# A nanobody against SixA, edit by edit

The target is the phosphohistidine phosphatase SixA from Oceanospirillaceae, and the binder is a 126-residue nanobody, numbered sequentially along its chain. Every structure and outcome here is a computed prediction, and none has been measured.

Target sequence: MKVYFMRHGEASWKALTDADRPLTDNGVVRLRATLLANAERMQDIDHILHSPYLRAVQTARLAADVLAVKSLSDDARWTPDCDPQQALETLESFSDKTILVVTHNPLVSQLVGGFCGTGVEPFDTGTLACVEADWPAMGLGTLRWKS

Starting nanobody: EVQLLESGGGLVQAGDSLRLSCAASGRVGRLMGIGWFRQAPGKEREFVAAIDLLGGSTYYADSVKGRFTISRDNAKNTVYLQMNSLKPEDTAIYYCAASRNYDVDKYYEESLYNYWGQGTQVTVSS

This is the structural model for those sequences.
């Protein structure tokens, strides 16, 4: 499998709940630039899996537009405070696919670090990483690049 | 939570037109698509039309293609189904449905849709 991990873009603090925080205009502009810069090496994505939090939804929609991905779903196991092991297990049904996962810190940094055996892997908003693995289990991933 | 409210149903004669409306409220920013389904008496509910909320692509069942048009008003969070050249076989309860998921190959499947309205009756007499 090939998995791209993306931390959502810059989000506004002007919301009633954390889950409802939208992307900022600057966050959208920067995400689009990052996605366009990497689009040529991110072809043939079968599915986008994302957190149900609004900032992750908006990031996933933008990624689907730029990367021409025609299949998206959410999963609550990709919210910020979820267990990295449980989140990684959601990828088992995609073991023969190429996917993009849109999620949050601290989850993405802990999960990618554990998956690739690199400790904690730093992710800023909009950071994008490519991981290859035969199976989505801790220590079995190879970090190919980060942008 | 998302709530869907259909309106615009009624009794018309064959050849007439109706416009159905689906007003979405609540956490609508998570929606990826809105569709219309219908259920005639004694039949299974069937797909009619859908519009994606990403690029605005539209999808139609073969039985309504060329007669029905789905459209969207982003400012009002409302989707419309313009039904022209109505036939008695279009008689059904019409349901609005919305999805947090997106799949261009599954827009006709009820399982893609997470939220459903209560339905509005359309009756076409000959």
């Amino acid at each position: 499998m090939k998995v791209y991990f993306m931390r959502h873009g810059e989000a506004s603090w002007k919301a009633l709940t954390d889950a409802d925080r939208p992307l900022t205009d600057n966050g959208v502009v920067r995400l689009r630039a990052t996605l366009l810069a990497n689009a040529e090496r991110m072809q043939d994505i079968d599915h986008i899996l994302h957190s149900p939090y609004l900032r992750a939804v908006q990031t996933a929609r933008l990624a689907a537009d730029v990367l021409a991905v025609k299949s998206l779903s959410d999963d609550a196991r990709w919210t910020p405070d979820c267990d990295p092991q449980q989140a990684l297990e959601t990828l088992e049904s995609f073991s023969d696919k190429t996917i993009l996962v849109v999620t949050h810190n601290p989850l993405v940094s802990q999960l990618v670090g554990g998956f690739c055996g690199t400790g904690v892997e730093p992710f800023d908003t909009g950071t994008l990483a490519c991981v290859e693995a035969d199976w989505p289990a801790m220590g079995l991933g190879t970090l190919r690049w980060k942008s | 939570e998302v709530q869907l409210l259909e309106s615009g149903g009624g009794l018309v004669q064959a050849g007439d037109s109706l416009r159905l409306s689906c007003a979405a409220s609540g956490r609508v920013g998570r929606l990826m698509g809105i569709g219309w389904f219908r259920q005639a008496p004694g039949k299974e509910r069937e797909f009619v039309a859908a519009i994606d909320l990403l690029g605005g692509s539209t999808y139609y069942a073969d039985s309504v293609k060329g007669r029905f048009t789905i459209s969207r008003d982003n400012a009002k969070n409302t989707v419309y189904l313009q039904m022209n050249s109505l036939k008695p076989e279009d008689t059904a309860i019409y349901y609005c449905a919305a999805s947090r998921n997106y799949d261009v190959d599954k827009y006709y499947e009820e399982s893609l849709y997470n939220y459903w309205g209560q339905g509005t009756q359309v009756t076409v007499s000959s």

The starting design grips SixA with two loops. In CDR1, Arg27 and Arg30 form salt bridges with the target's Asp20, the backbone of Leu31 hydrogen-bonds to target Arg61, and Met32 rests against target Arg61 and Leu72.

CDR3 runs alongside a target strand. Its Tyr102 and Val104 make main-chain hydrogen bonds with target Leu72 and Lys70, respectively. Binder Asn101 lies against target Ser73, Asp103 hydrogen-bonds to target Ser71, and Arg100 pairs with target Asp74.

Each candidate carries one edit to the incumbent, the best design so far, and is compared with it.

## R30I

Besides its salt bridge to target Asp20, Arg30 in CDR1 hydrogen-bonds to the backbone of target Ala19 and Pro52. Should R30I be adopted, the model predicts a tighter hold on SixA, so this candidate becomes the incumbent.

Isoleucine gives up those polar bonds and lightly touches target Pro52, Leu54 and Val57. A compact hydrocarbon probably suits this nonpolar patch better than a long, charged side chain.

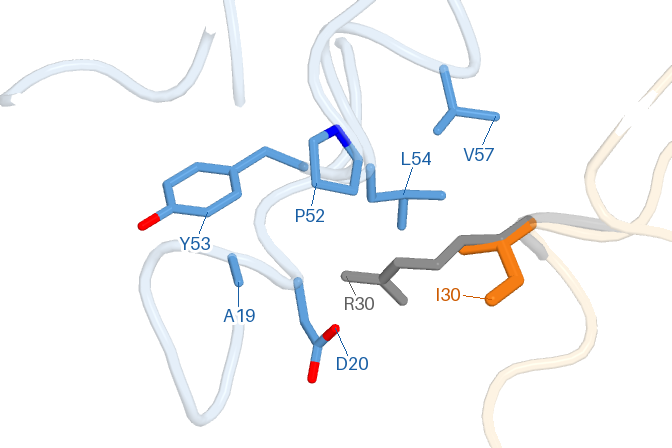
R30I near target Asp20, Pro52, Leu54 and Val57, with the old side chain gray, the new one orange and target residues blue. Throughout, dashed lines are the polar contacts of just the one model drawn; the description keeps to bonds found in a majority of the models.

## D103Q

In the incumbent, Asp103 of CDR3 only grazes target Lys70 and Ser71. Predicted binding after D103Q is on par with that of the incumbent, which stays.

Glutamine grazes the same residues. The negative charge apparently contributes little, even beside a lysine.

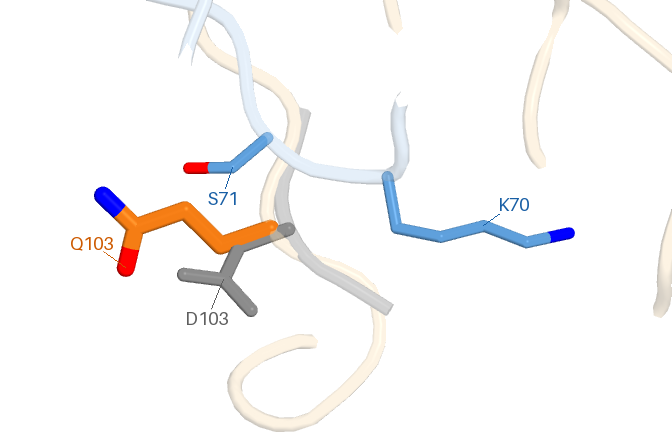
D103Q beside target Lys70 and Ser71.

## I30L

The binder's Ile30 sits lightly against target Pro52, Leu54 and Val57. With I30L, the candidate is computed to bind more weakly than the incumbent, and isoleucine is retained.

Leucine still reaches Pro52 and Val57 but misses the target's Leu54. As the two side chains are isomers, shape is the likely difference: isoleucine branches closer to the backbone.

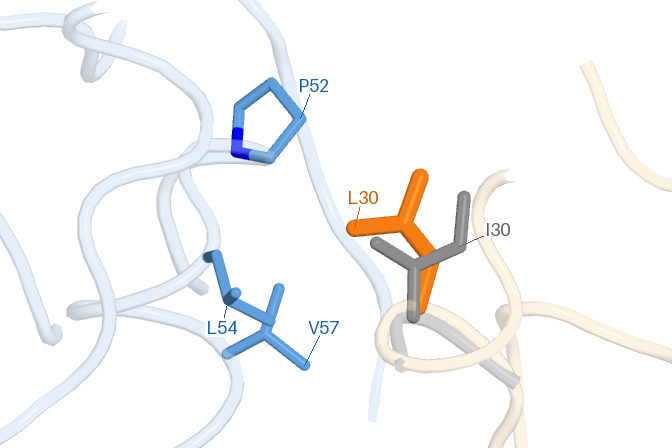
I30L with target Pro52, Leu54 and Val57.

## Y102F

Tyr102 in CDR3 lies against target Lys70 and Leu72, and its main chain bonds to that of Leu72. The Y102F substitution sharply reduces predicted affinity and is dropped.

The model cannot place this candidate reliably. Only a hydroxyl has been removed, and the known contacts do not explain why that costs so much.

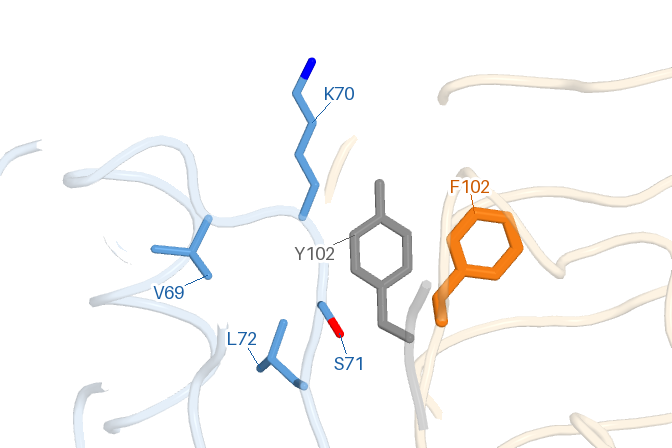
Y102F laid onto the incumbent's pose, beside target Val69 through Leu72.

## L53F

Leu53 in CDR2 hydrogen-bonds through its backbone to target Arg61. If L53F is made, the nanobody is expected to bind better, and the edit joins R30I in the incumbent.

Phenylalanine makes only slight contact with Arg61. Aromatic rings can associate favorably with arginine, but so faint a contact leaves the cause uncertain.

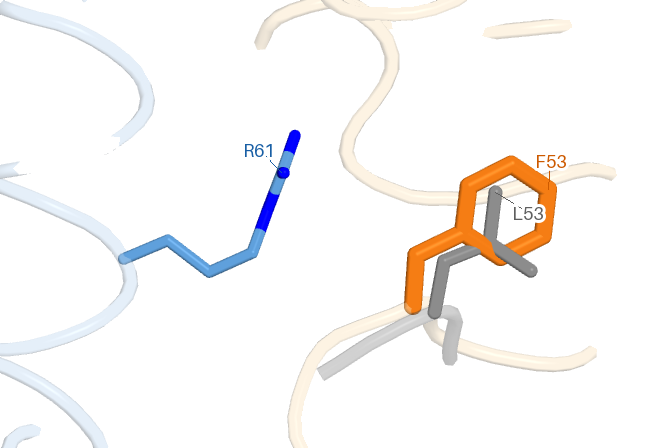
L53F near target Arg61.

## N101G

Asn101 in CDR3 rests on target Ser73. The N101G change seems to hurt predicted binding, so asparagine stays.

Glycine loses that contact and merely brushes target Leu72. Removing the side chain probably leaves a gap, and may also loosen the loop where it meets the strand.

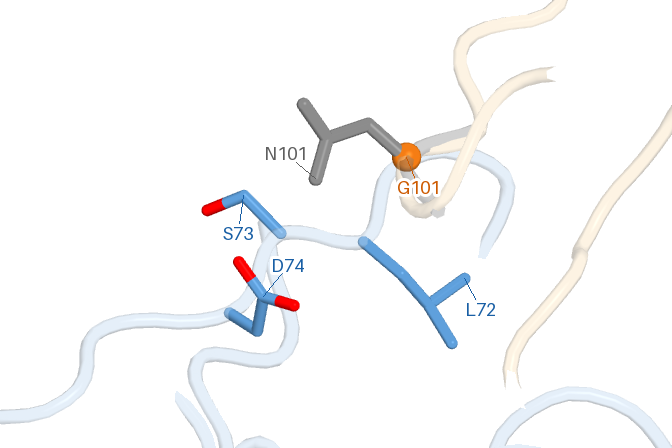
N101G alongside target Leu72, Ser73 and Asp74.

## Y102L

The binder's Tyr102 leans on target Lys70 and Leu72 and shares a main-chain hydrogen bond with the latter. Should Y102L be adopted, SixA is expected to be held about equally tightly, so the incumbent stands.

Leucine preserves these interactions, while the binder's Leu54 gains contact with target Arg61, Ala64 and Asp65. Neither ring nor hydroxyl appears essential, then, and the Y102F result cannot be read as a simple need for the hydroxyl.

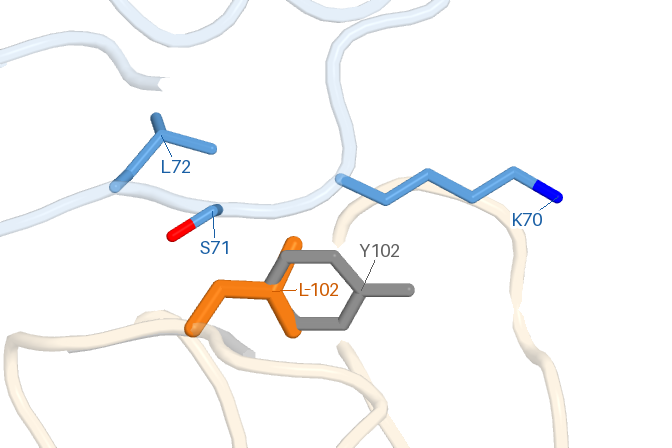
Y102L against target Lys70, Ser71 and Leu72.

## N101L

The incumbent's Asn101 sits against target Ser73. Modelled binding after N101L is far worse than that of the incumbent, and the edit is discarded.

Leucine still touches Ser73, so contact alone is not enough. It is close to asparagine in size but nonpolar, which may suit the neighborhood of Ser73 and Asp74 poorly.

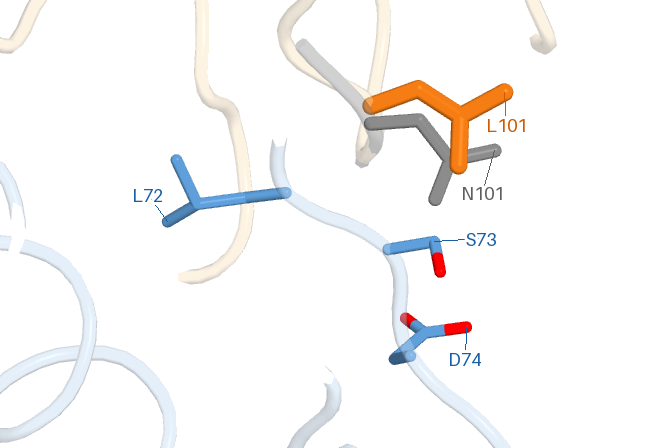
N101L alongside target Leu72, Ser73 and Asp74.

## G29L

Gly29 in CDR1 offers a backbone hydrogen bond to target Arg61. Evaluated with G29L, the nanobody is predicted to bind much more weakly, and glycine is kept.

No dependable pose emerges. Glycine allows tight spacing and backbone angles that other residues resist, so leucine may crowd the interface or distort the loop.

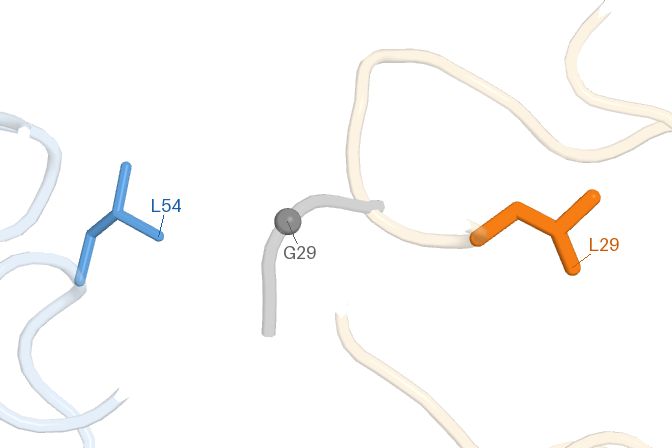
G29L laid onto the incumbent's pose, near the target's Leu54.

## R100I

Arg100 in CDR3 forms a salt bridge with target Asp74. The R100I substitution greatly lowers computed affinity and is not carried forward.

The candidate's position on SixA becomes uncertain. Isoleucine cannot pair with a carboxylate, which suggests that the salt bridge anchors this end of CDR3. The same exchange helps at position 30, where a nonpolar patch is within reach.

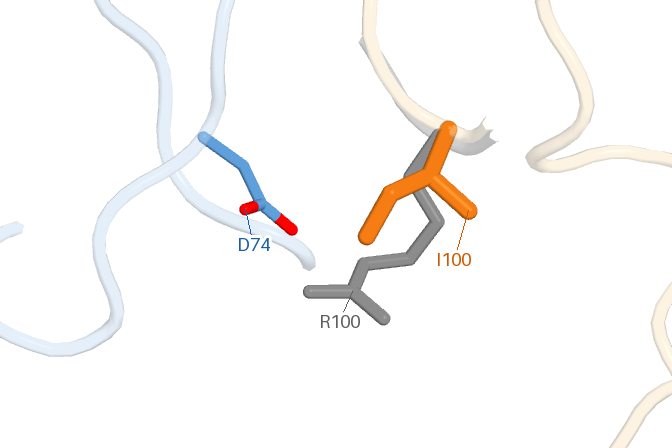
R100I near target Asp74.

## R27G

Arg27 in CDR1 is salt-bridged to target Asp20. If R27G is made, the nanobody is predicted to bind worse, so arginine remains.

Glycine makes no lasting contact with SixA. With position 30 now an isoleucine, the edit removes the remaining salt bridge to Asp20, which probably accounts for the decline.

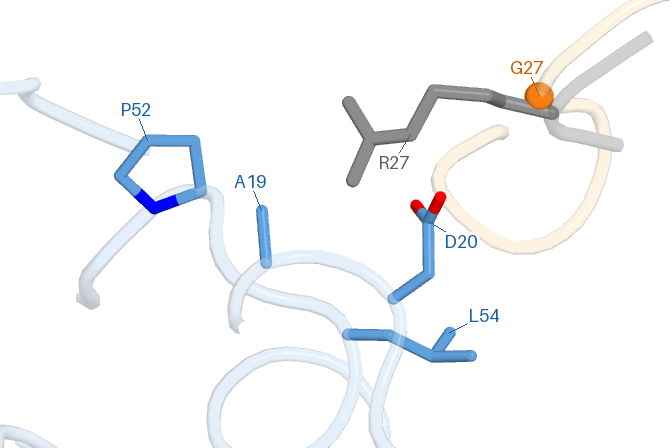
R27G with target Ala19, Asp20, Pro52 and Leu54.

## L31I

Leu31 in CDR1 hydrogen-bonds to target Arg61 through its backbone. The L31I change seems to hurt badly in the prediction, and the incumbent is unchanged.

The hydrogen bond survives, but the neighboring Met32 loses contact with target Leu72. Branching next to the backbone may shift the loop, though the contacts give little reason for so large a drop.

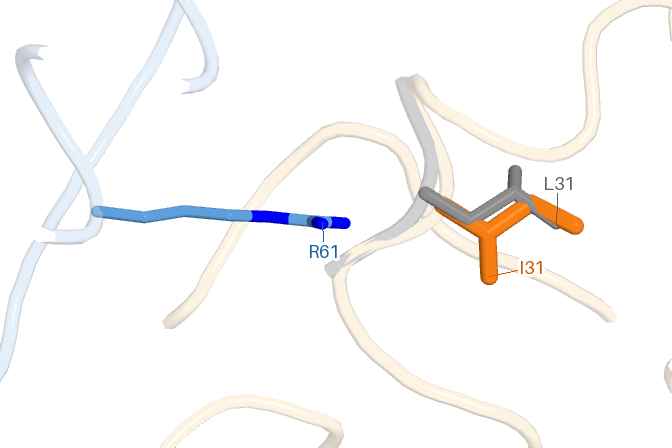
L31I near target Arg61.

## Y107F

Tyr107 in CDR3 has no persistent contact with SixA. Should Y107F be adopted, the target is predicted to be held more tightly, making this candidate the new incumbent.

Phenylalanine makes no persistent contact either, so any benefit is presumably indirect, perhaps through the shape of CDR3. Binder Met32 again loses target Leu72, so that loss alone is unlikely to explain the L31I result.

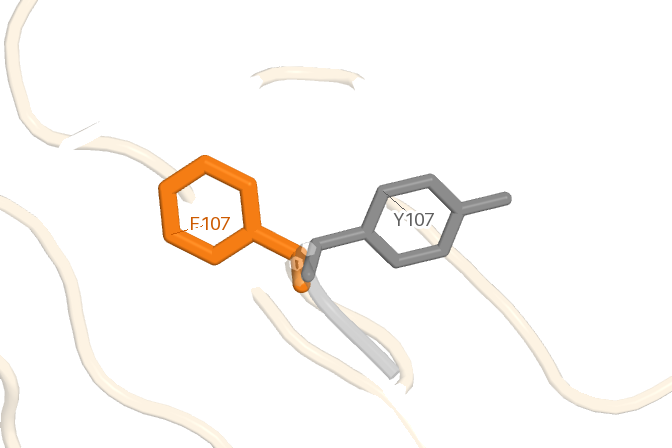
Y107F, with no target residue close enough to be drawn.

## L54R

The binder's Leu54, in CDR2, brushes target Arg61, Ala64 and Leu72. Predicted binding after L54R is far worse than that of the incumbent, so leucine stays.

The model finds no convincing placement. A positive charge close to Arg61, beside the nonpolar Ala64 and Leu72, is a plausible cause.

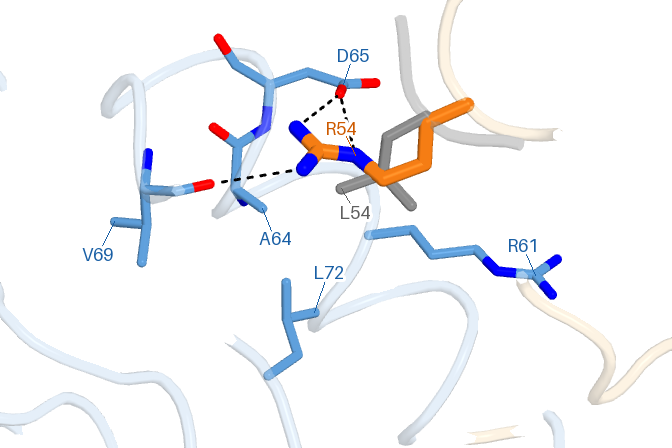
L54R laid out among target Arg61, Ala64, Asp65, Val69 and Leu72.

## S57Y

Ser57 in CDR2 makes no consistent contact with the target. With S57Y, the candidate is computed to bind about as strongly as the incumbent and does not replace it.

Tyrosine finds no steady partner on SixA either. The position probably lies too far from the interface for added bulk to matter.

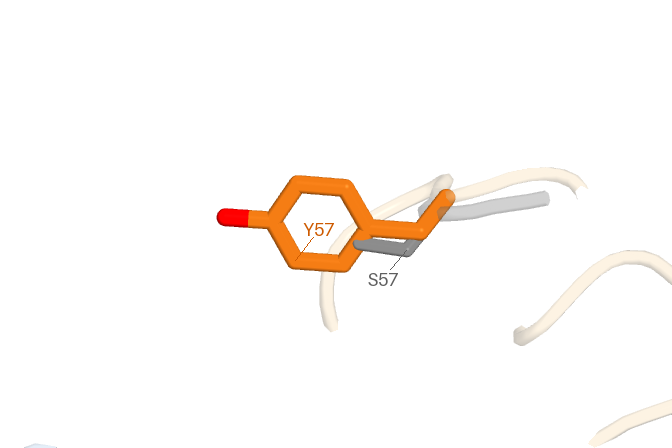
S57Y, with no target residue near enough to be drawn.

## N101Q

The binder's Asn101 lies against target Ser73. The N101Q substitution is roughly neutral for predicted affinity, and the incumbent is retained.

Glutamine keeps the contact. Set beside the glycine and leucine results, this suggests that the position prefers a polar amide, with some latitude in length.

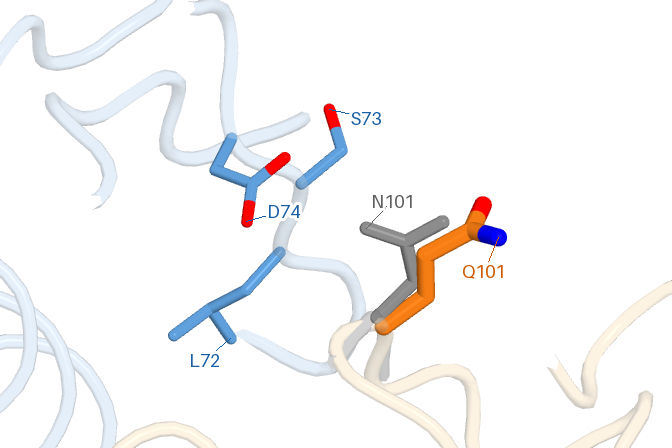
N101Q alongside target Leu72, Ser73 and Asp74.

## The resulting design

The best design combines R30I, L53F and Y107F. It is predicted to bind far better than the start, and its interface is modelled with confidence.

Final nanobody: EVQLLESGGGLVQAGDSLRLSCAASGRVGILMGIGWFRQAPGKEREFVAAIDFLGGSTYYADSVKGRFTISRDNAKNTVYLQMNSLKPEDTAIYYCAASRNYDVDKFYEESLYNYWGQGTQVTVSS

Here Ile30 rests on target Val57, and the backbones of Leu31 and Phe53 hydrogen-bond to target Arg61. The binder's framework Arg72 also lies near Arg61, a possible repulsion that no candidate tests.

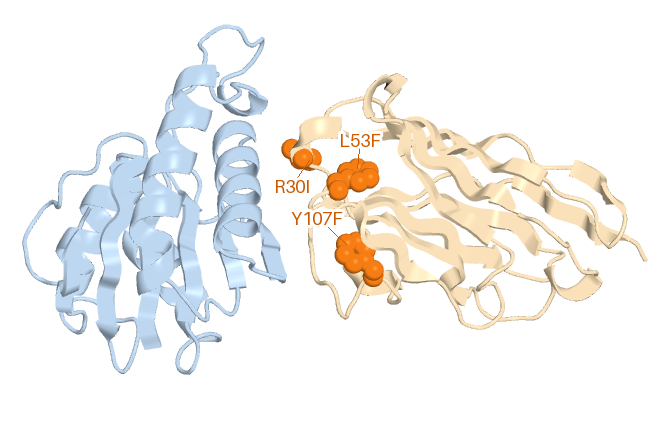
The final complex, with SixA pale blue, the nanobody pale orange and the side chains that differ from the start as orange spheres.

## What SixA wants from a binder

The predictions favor a CDR3 that pairs with the target's Lys70 and Leu72 through the main chain of binder positions 102 and 104. They favor arginines at 27 and 100, facing target Asp20 and Asp74, and an amide side chain at 101 against target Ser73. Tyrosine or leucine serves at 102.

On the nonpolar patch around target Val57, isoleucine is the preferred residue at binder position 30. Around target Arg61, the model favors backbone hydrogen bonds, with glycine at 29, leucine at 31 and 54, and phenylalanine at 53. Phenylalanine is also preferred at 107, away from direct contact, while 57 and 103 tolerate the substitutions tried.

The predictions argue against removing either anchoring arginine, adding bulk at 29, placing a positive charge at 54, or using glycine or leucine at 101. They also disfavor the seemingly mild swaps to leucine at 30, isoleucine at 31 and phenylalanine at 102.